# Editing a helical minibinder against a bacterial DUF6883 protein

The target is a bacterial DUF6883 domain-containing protein, and the sequence used here may represent one domain of it.

Target sequence: MKLPNPSKTFIDDNKLAGYSLNVNHDEGKHKARVFKSALNLTIDNIEELKQALLEAVKTYEAILDKANSYGQKYIIDFPLTRDNKTAIVHSVWIVRNDENFPRLVTCYLL

Its binding site consists mostly of strands, and the binder is a 64-residue minibinder that meets them with two helices.

Starting binder sequence: SYERAAINLVLAALQAARSKAQMRLVMKYYNRAMRALRQGDMRTFEHYMRKLRELLAKYERMNQ

Co-folded model of the target and the binder:
């Protein structure tokens, strides 16, 4: 299935940087190390990752995940190639009960 | 685990793929395998694992 209003997808840049790409962030450092080791993708390349995530919402089917009191979650797993290396990005999205567009919850490499 | 086996197979198939269309087909079979696994449908999971192994072999032959 596809997520609603993919052109209105929201990604919080500071949370993406901190929770996925900042090697010194208490909650994001393990994800950041994997992005660097697998794809040579660091915080300096955040716009590349953001554009890949925005394109993935338009391109790949979502798998229904758990709902919570805030909304319905979805999973999009998609390939990302950089420097002749390919990995699978696991991305988790929420469509909040009072909204009609996806918000990025987290992403990391499988 | 079954999940890790699927991920490793898909990574190998993605490495062998040479086009976006090939990568999309790999991800289609991966998504079907993972949906089946989450549902406890092991017969369907194994079916798509076999399809992924066939894609890997096919793409490796095409790259020779």
């Amino acid at each position: 299935m596809k997520l609603p209003n993919p052109s209105k997808t929201f990604i919080d840049d500071n949370k993406l940087a901190g929770y996925s790409l900042n090697v010194n962030h208490d909650e994001g450092k393990h994800k950041a190390r994997v992005f660097k080791s697998a794809l040579n993708l660091t915080i300096d390349n955040i716009e590349e990752l953001k554009q890949a995530l925005l394109e993935a919402v338009k391109t790949y089917e979502a798998i229904l995940d758990k709902a919570n009191s805030y909304g319905q979650k979805y999973i999009i797993d998609f390939p990302l190639t950089r420097d002749n290396k390919t990995a699978i990005v696991h991305s988790v999205w929420i469509v909040r009960n009072d909204e009609n567009f996806p918000r990025l919850v987290t992403c990391y490499l499988l | 685990s079954y999940e890790r086996a699927a991920i490793n197979l898909v990574l190998a198939a993605l490495q062998a793929a040479r086009s976006k269309a090939q990568m999309r087909l790999v991800m289609k079979y991966y998504n079907r395998a993972m949906r089946a696994l989450r549902q406890g449908d092991m017969r369907t999971f194994e079916h798509y694992m076999r399809k992924l192994r066939e894609l890997l072999a096919k793409y490796e032959r095409m790259n020779q």

The site combines nonpolar target residues, including I63, P79, I88 and L110, with Y60, several threonines and the acidic E61, D65 and D77. The binder's first helix presents I7, V10, L11 and L14 to this surface, and its second presents M27, Y30 and N31.

All structures and binding effects described here are computed, not measured. Each candidate is made from, and compared with, the best design so far, called the parent.

## Candidate 1: I7K and V10M

In the first helix, binder I7 rests against target L110, and binder V10 against target I88. For the I7K and V10M variant, binding is predicted to be far worse, and the parent stays.

The binder cannot be placed reliably, so there are no new contacts to inspect. Lysine brings a charge to a nonpolar contact, and methionine needs more room than valine. Either could be responsible.

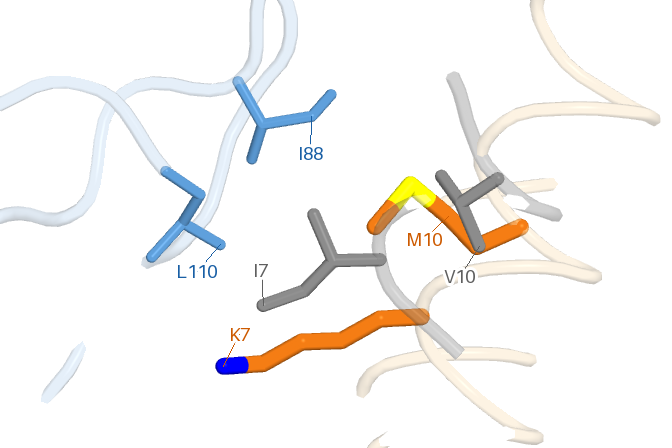
I7K and V10M near target I88 and L110, with old side chains in gray, new ones in orange and target residues in blue. Only one of the repeated predictions is pictured each time, with dashes for its possible hydrogen bonds; the text follows the consensus of the predictions, so the two can differ.

## Candidate 2: R4K

Binder R4, early in the first helix, only grazes target L110. Swapping in lysine is expected to leave an equally good binder, so the parent is unchanged.

K4 makes no lasting contact with the target. The edit preserves the positive charge and gives up only a marginal contact, which probably explains its lack of effect.

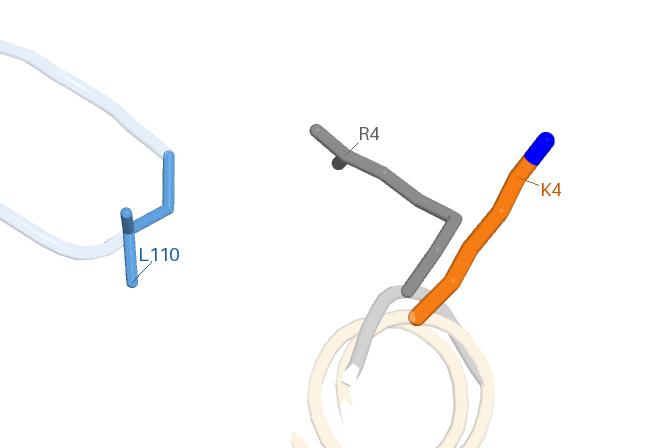
R4K beside target L110.

## Candidate 3: Q15N and M23R

Binder Q15 in the first helix lightly brushes target N84 and T86, as binder M23 in the second does target P79 and T81. Consider Q15N with M23R, a pair that tends to worsen modelled binding. Neither edit is kept.

N15 has no stable partner, while R23 forms a hydrogen bond to target T81. Binder R24, M27 and R35 gain contacts with target T59, I88 and I63, respectively, but binder L14 loses target T86. That loss, or the cost of removing water from arginine, may outweigh the gains.

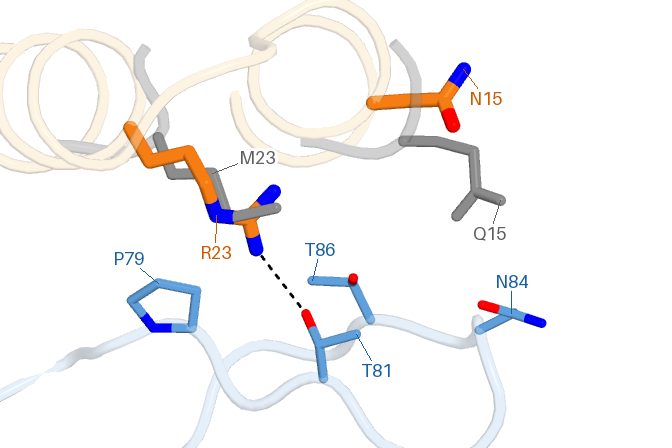
M23R and Q15N with target P79, T81, N84 and T86.

## Candidate 4: L11I

Binder L11 lies in the first helix against target A87 and I88. After L11I, computed binding moves upward, and this candidate becomes the parent.

I11 keeps the contact with target I88 but not A87, and binder R24 now leans on target T59. Leucine and isoleucine are alike in size and hydrophobicity, so the benefit probably comes from shape, perhaps by letting the helices settle differently against the strands.

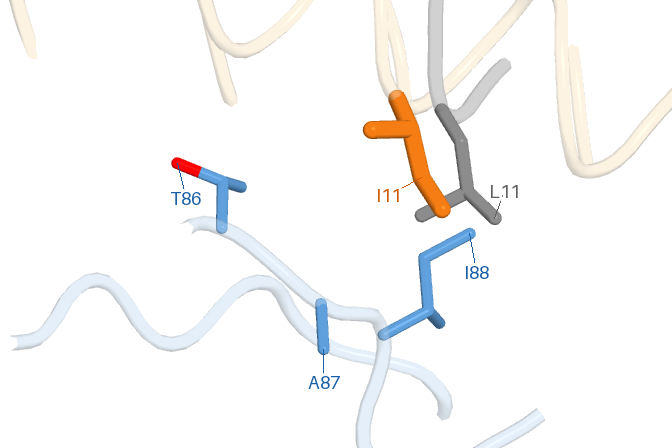
L11I with target T86, A87 and I88.

## Candidate 5: N31R

Binder N31 sits in the second helix against target I63. For the N31R variant, the interface is predicted to bind worse, and the edit is dropped.

R31 touches both E61 and I63 of the target, but forms no salt bridge with the glutamate. A plausible reading is that a long, charged side chain is costly to accommodate here without an ion pair to compensate.

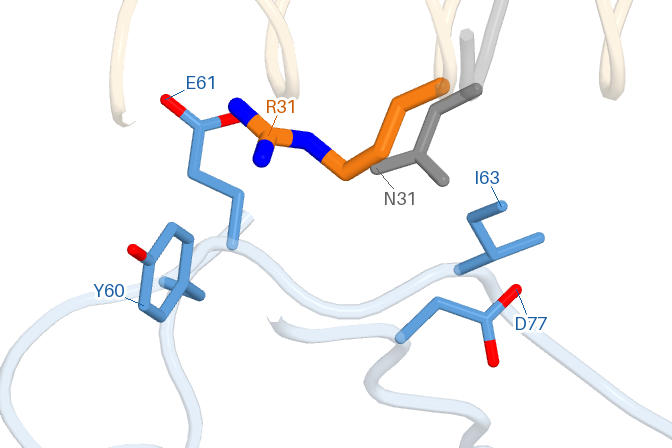
N31R among target Y60, E61, I63 and D77.

## Candidate 6: I7Q and V10F

In the parent, binder I7 and V10 still meet target L110 and I88, respectively. Swapping in glutamine at 7 and phenylalanine at 10 is expected to leave a much weaker binder. The parent stands.

As with candidate 1, no dependable bound arrangement emerges. Both candidates make position 7 polar and position 10 larger, so lost hydrophobic contact and crowding remain inseparable as explanations.

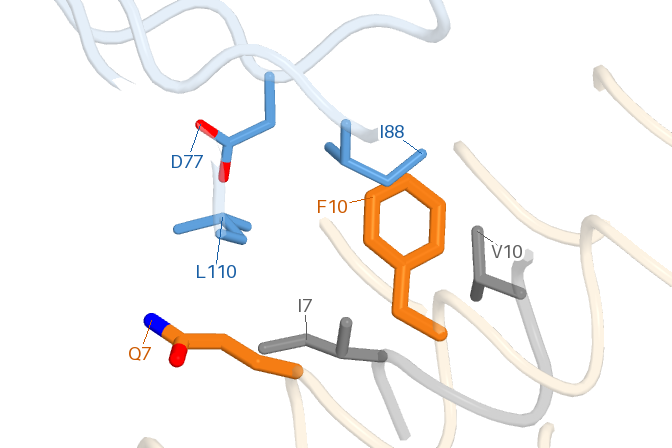
V10F and I7Q with target D77, I88 and L110.

## Candidate 7: R4L and R35F

Binder R4 makes a glancing contact with target L110, and binder R35, in the second helix, another with target I63. Consider R4L with R35F, which together worsen predicted binding greatly. Both are discarded.

L4 finds no steady partner, while F35 lies against target I63. These contacts do not explain so large a decline. Removing two positive charges near an acidic site may contribute, as may the rigid bulk of the ring.

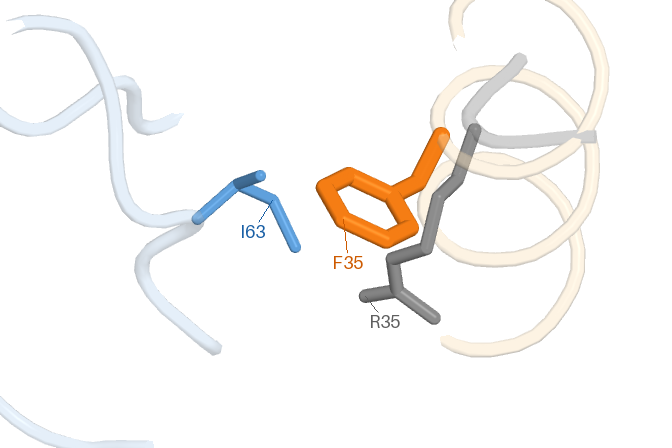
R35F beside target I63.

## Candidate 8: R4G and L14N

Binder R4 is at the fringe of target L110, whereas binder L14 sits against target P79 and T86. After R4G and L14N, modelled binding moves downward, and the parent is retained.

G4 has no persistent contact, and N14 keeps only target P79, although binder M27 gains target I88. A polar amide is probably a poor substitute for leucine on this patch. Glycine may also destabilize the helix, so neither edit can take all the blame.

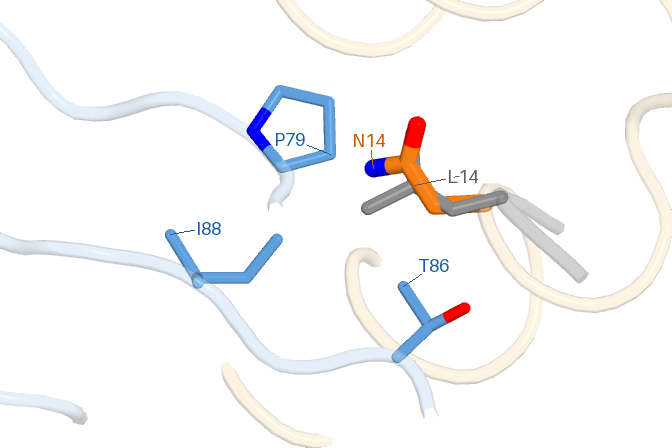
L14N with target P79, T86 and I88.

## Candidate 9: I11H and N31T

Binder I11 contacts target I88, and binder N31 contacts target I63. For the I11H and N31T variant, the interface is predicted to bind better. Both edits pass into the new parent.

H11 spans target I88 and L110, and T31 meets target E61 and I63. Binder L14 gains target I88, and binder R32 and R35 both form salt bridges with target E61, although binder I7 loses target L110.

Threonine is compact and partly nonpolar, which may suit the border between an isoleucine and a glutamate. Arginine at 31 touches the same target residues in candidate 5, suggesting that fit matters beyond simple contact. Histidine, however, could equally account for the gain.

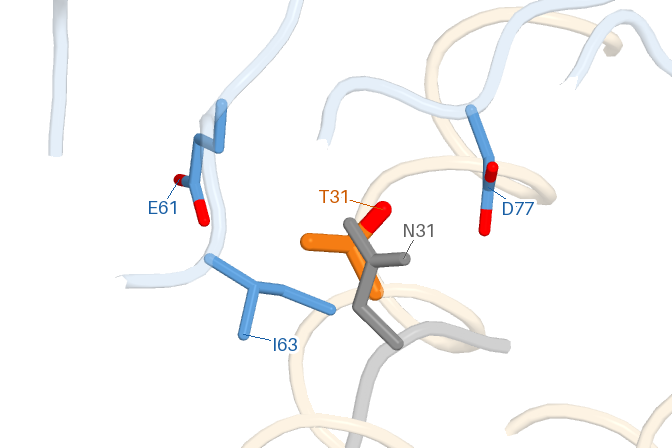
N31T with target E61, I63 and D77.

## Candidate 10: R24K and R35E

In the second helix, binder R24 lies along target T59 and Y60, while binder R35 pairs with target E61 and touches I63. Swapping in lysine at 24 and glutamate at 35 is expected to leave about as good a binder. The parent stays.

K24 preserves the contacts of arginine. E35 loses the salt bridge but still meets target I63. Tolerance of a charge reversal suggests that this bridge contributes little, as is common for ion pairs exposed to water.

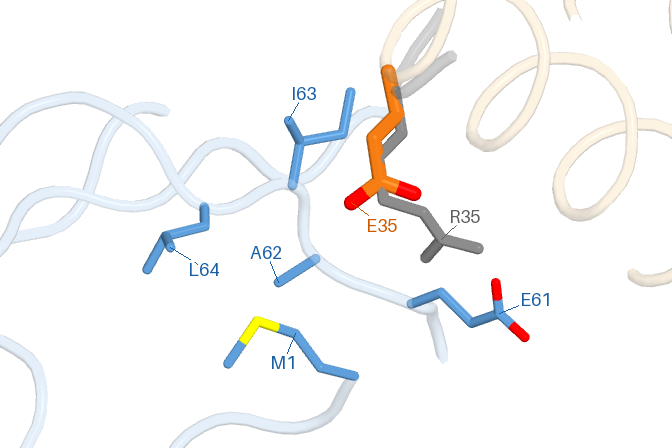
R35E with target M1, E61, A62, I63 and L64.

## Candidate 11: M34I and R35M

Binder M34 only skims target I63, while its neighbor R35 rests on that residue and bridges to target E61. Consider M34I with R35M, a pair that tends to leave computed binding alone. It is not carried forward.

Both new side chains contact target I63, and binder I7 regains target L110. Target E61 loses its bridge to position 35 and its contact with binder T31. The gains and losses may roughly cancel.

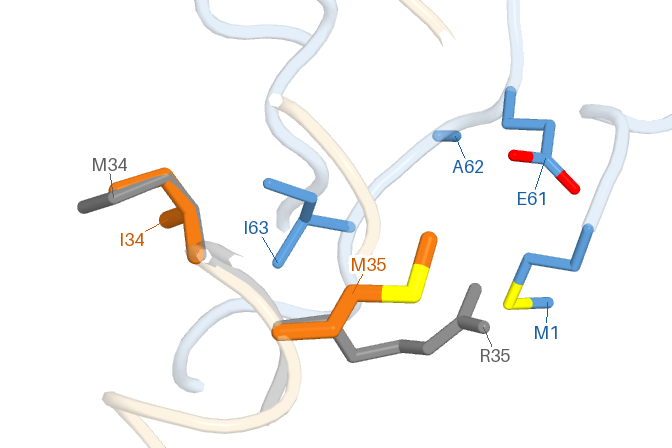
R35M and M34I with target M1, E61, A62 and I63.

## Candidate 12: R24K and R35Q

The parent again offers R24 to target T59 and Y60, and R35 to target E61 and I63. After R24K and R35Q, predicted binding moves neither up nor down, so both arginines remain.

K24 holds the same partners, and Q35 holds only target I63. Glutamate, methionine and glutamine all keep this contact, so a flexible carbon chain may matter more than charge at position 35.

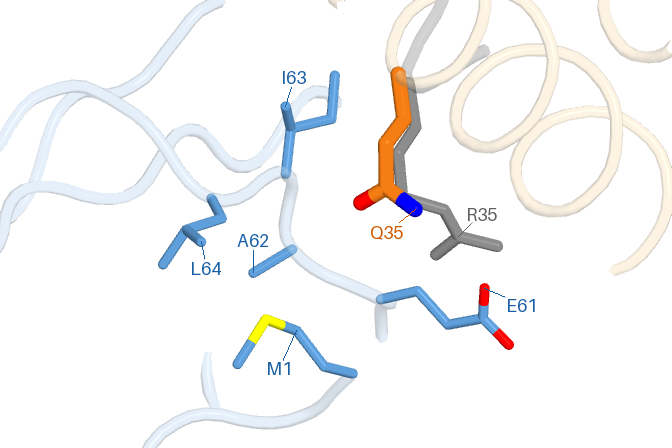
R35Q with target M1, E61, A62, I63 and L64.

## Candidate 13: V10I and K28Q

Binder V10 sits against target I88, and binder K28, in the second helix, just reaches target E61. For the V10I and K28Q variant, modelled binding is worse, and the edits are set aside.

I10 still meets I88, and Q28 remains at the edge of E61. Binder I7 gains target L110, while binder R35 loses target I63. The extra carbon at position 10 may nudge the binder out of place, though losing lysine's charge near E61 could also matter.

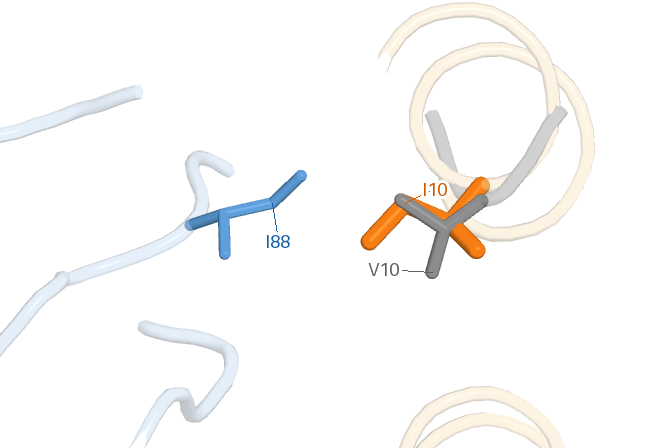
V10I beside target I88.

## Candidate 14: M27L

Binder M27 occupies the middle of the interface, touching target Y60, D77, F78 and P79. Swapping in leucine is predicted to give a comparable binder, and the parent keeps methionine.

L27 reaches the same residues, and binder Y30 gains a contact with target L110. This position appears to accept a medium-sized hydrophobic side chain with or without sulfur.

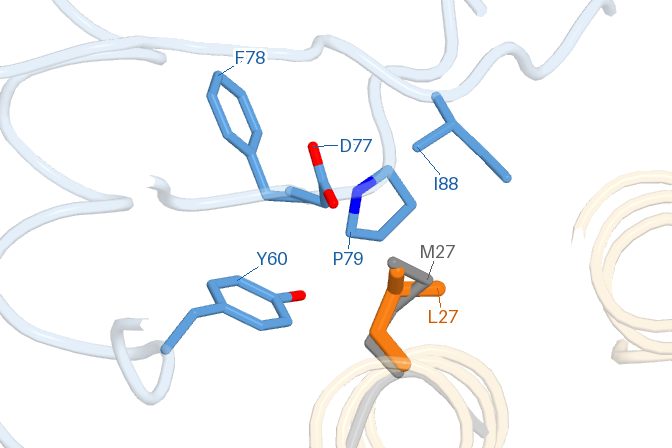
M27L among target Y60, D77, F78, P79 and I88.

## Candidate 15: V10A and Q15L

Binder V10 rests on target I88, while binder Q15 has only a faint contact with target T86. Consider V10A with Q15L, a pair that tends to improve predicted binding. This candidate becomes the parent.

A10 and L15 only brush I88 and T86, respectively. The clearer changes lie nearby: binder H11 leaves target I88 and hydrogen-bonds to the backbone of target T86, and binder I7 recovers target L110.

A smaller residue at 10 may let the first helix seat better, consistent with the predicted losses in every candidate that enlarges it. Alanine and leucine also favor helices. Neither edit is tested alone, so the credit belongs to the pair.

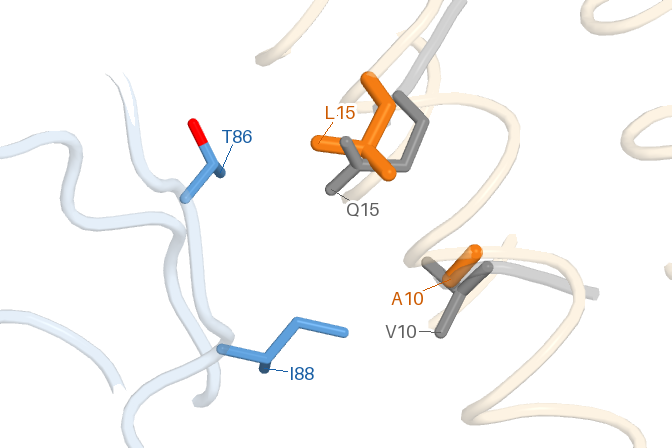
V10A and Q15L with target T86 and I88.

## Candidate 16: R24Y and R35K

In this parent, binder R24 contacts target T59 and Y60, and binder R35 contacts target I63. After R24Y and R35K, computed binding stays about level, and the parent is unchanged.

Y24 and K35 keep the partners of the residues they replace. Position 24 seems to supply mainly contact surface, which either a ring or a long chain can provide.

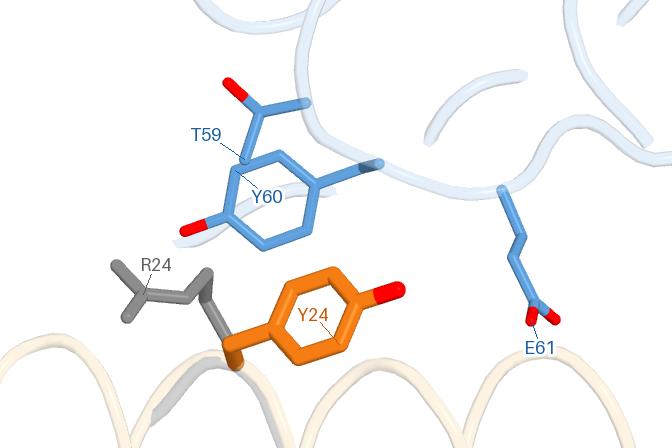
R24Y with target T59, Y60 and E61.

## The resulting design

The best design is candidate 15, which differs from the start by V10A, L11H, Q15L and N31T. It is predicted to bind far better than the starting design, and its interface is modelled with confidence.

Final binder sequence: SYERAAINLAHAALLAARSKAQMRLVMKYYTRAMRALRQGDMRTFEHYMRKLRELLAKYERMNQ

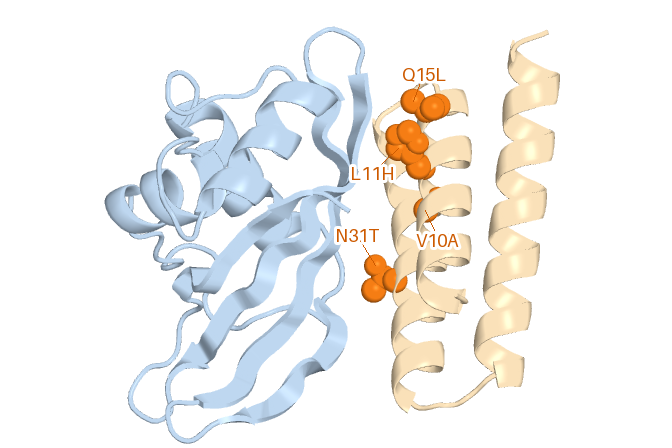
The final complex, with the target pale blue, the binder pale orange and the side chains changed by V10A, L11H, Q15L and N31T as orange spheres.

## What this target wants from a binder

On the binder's first helix, the predictions favor hydrophobic I7 against target L110 and hydrophobic L14 against target P79, T86 and I88. They also favor a small residue at 10, accompanied by leucine at 15, and a histidine at 11 that can hydrogen-bond to the target backbone at T86.

On the second helix, they favor methionine or leucine at 27, over target Y60 and D77 through P79, and compact threonine at 31, beside target E61 and I63. Binder M23 and Y30 add packing against target P79 and D77, while binder R32 and R38 pair with target E61 and D65, respectively. Binder positions 24 and 35 accept varied side chains that preserve their packing.

The changes to avoid, on these predictions, are a polar residue at 7 with a bulky one at 10, hydrophobic replacement of both R4 and R35, and arginine at 31. The pairs Q15N with M23R, R4G with L14N, and V10I with K28Q are also disfavored. Because most edits come in pairs, these preferences are firmer for the combinations than for any one residue.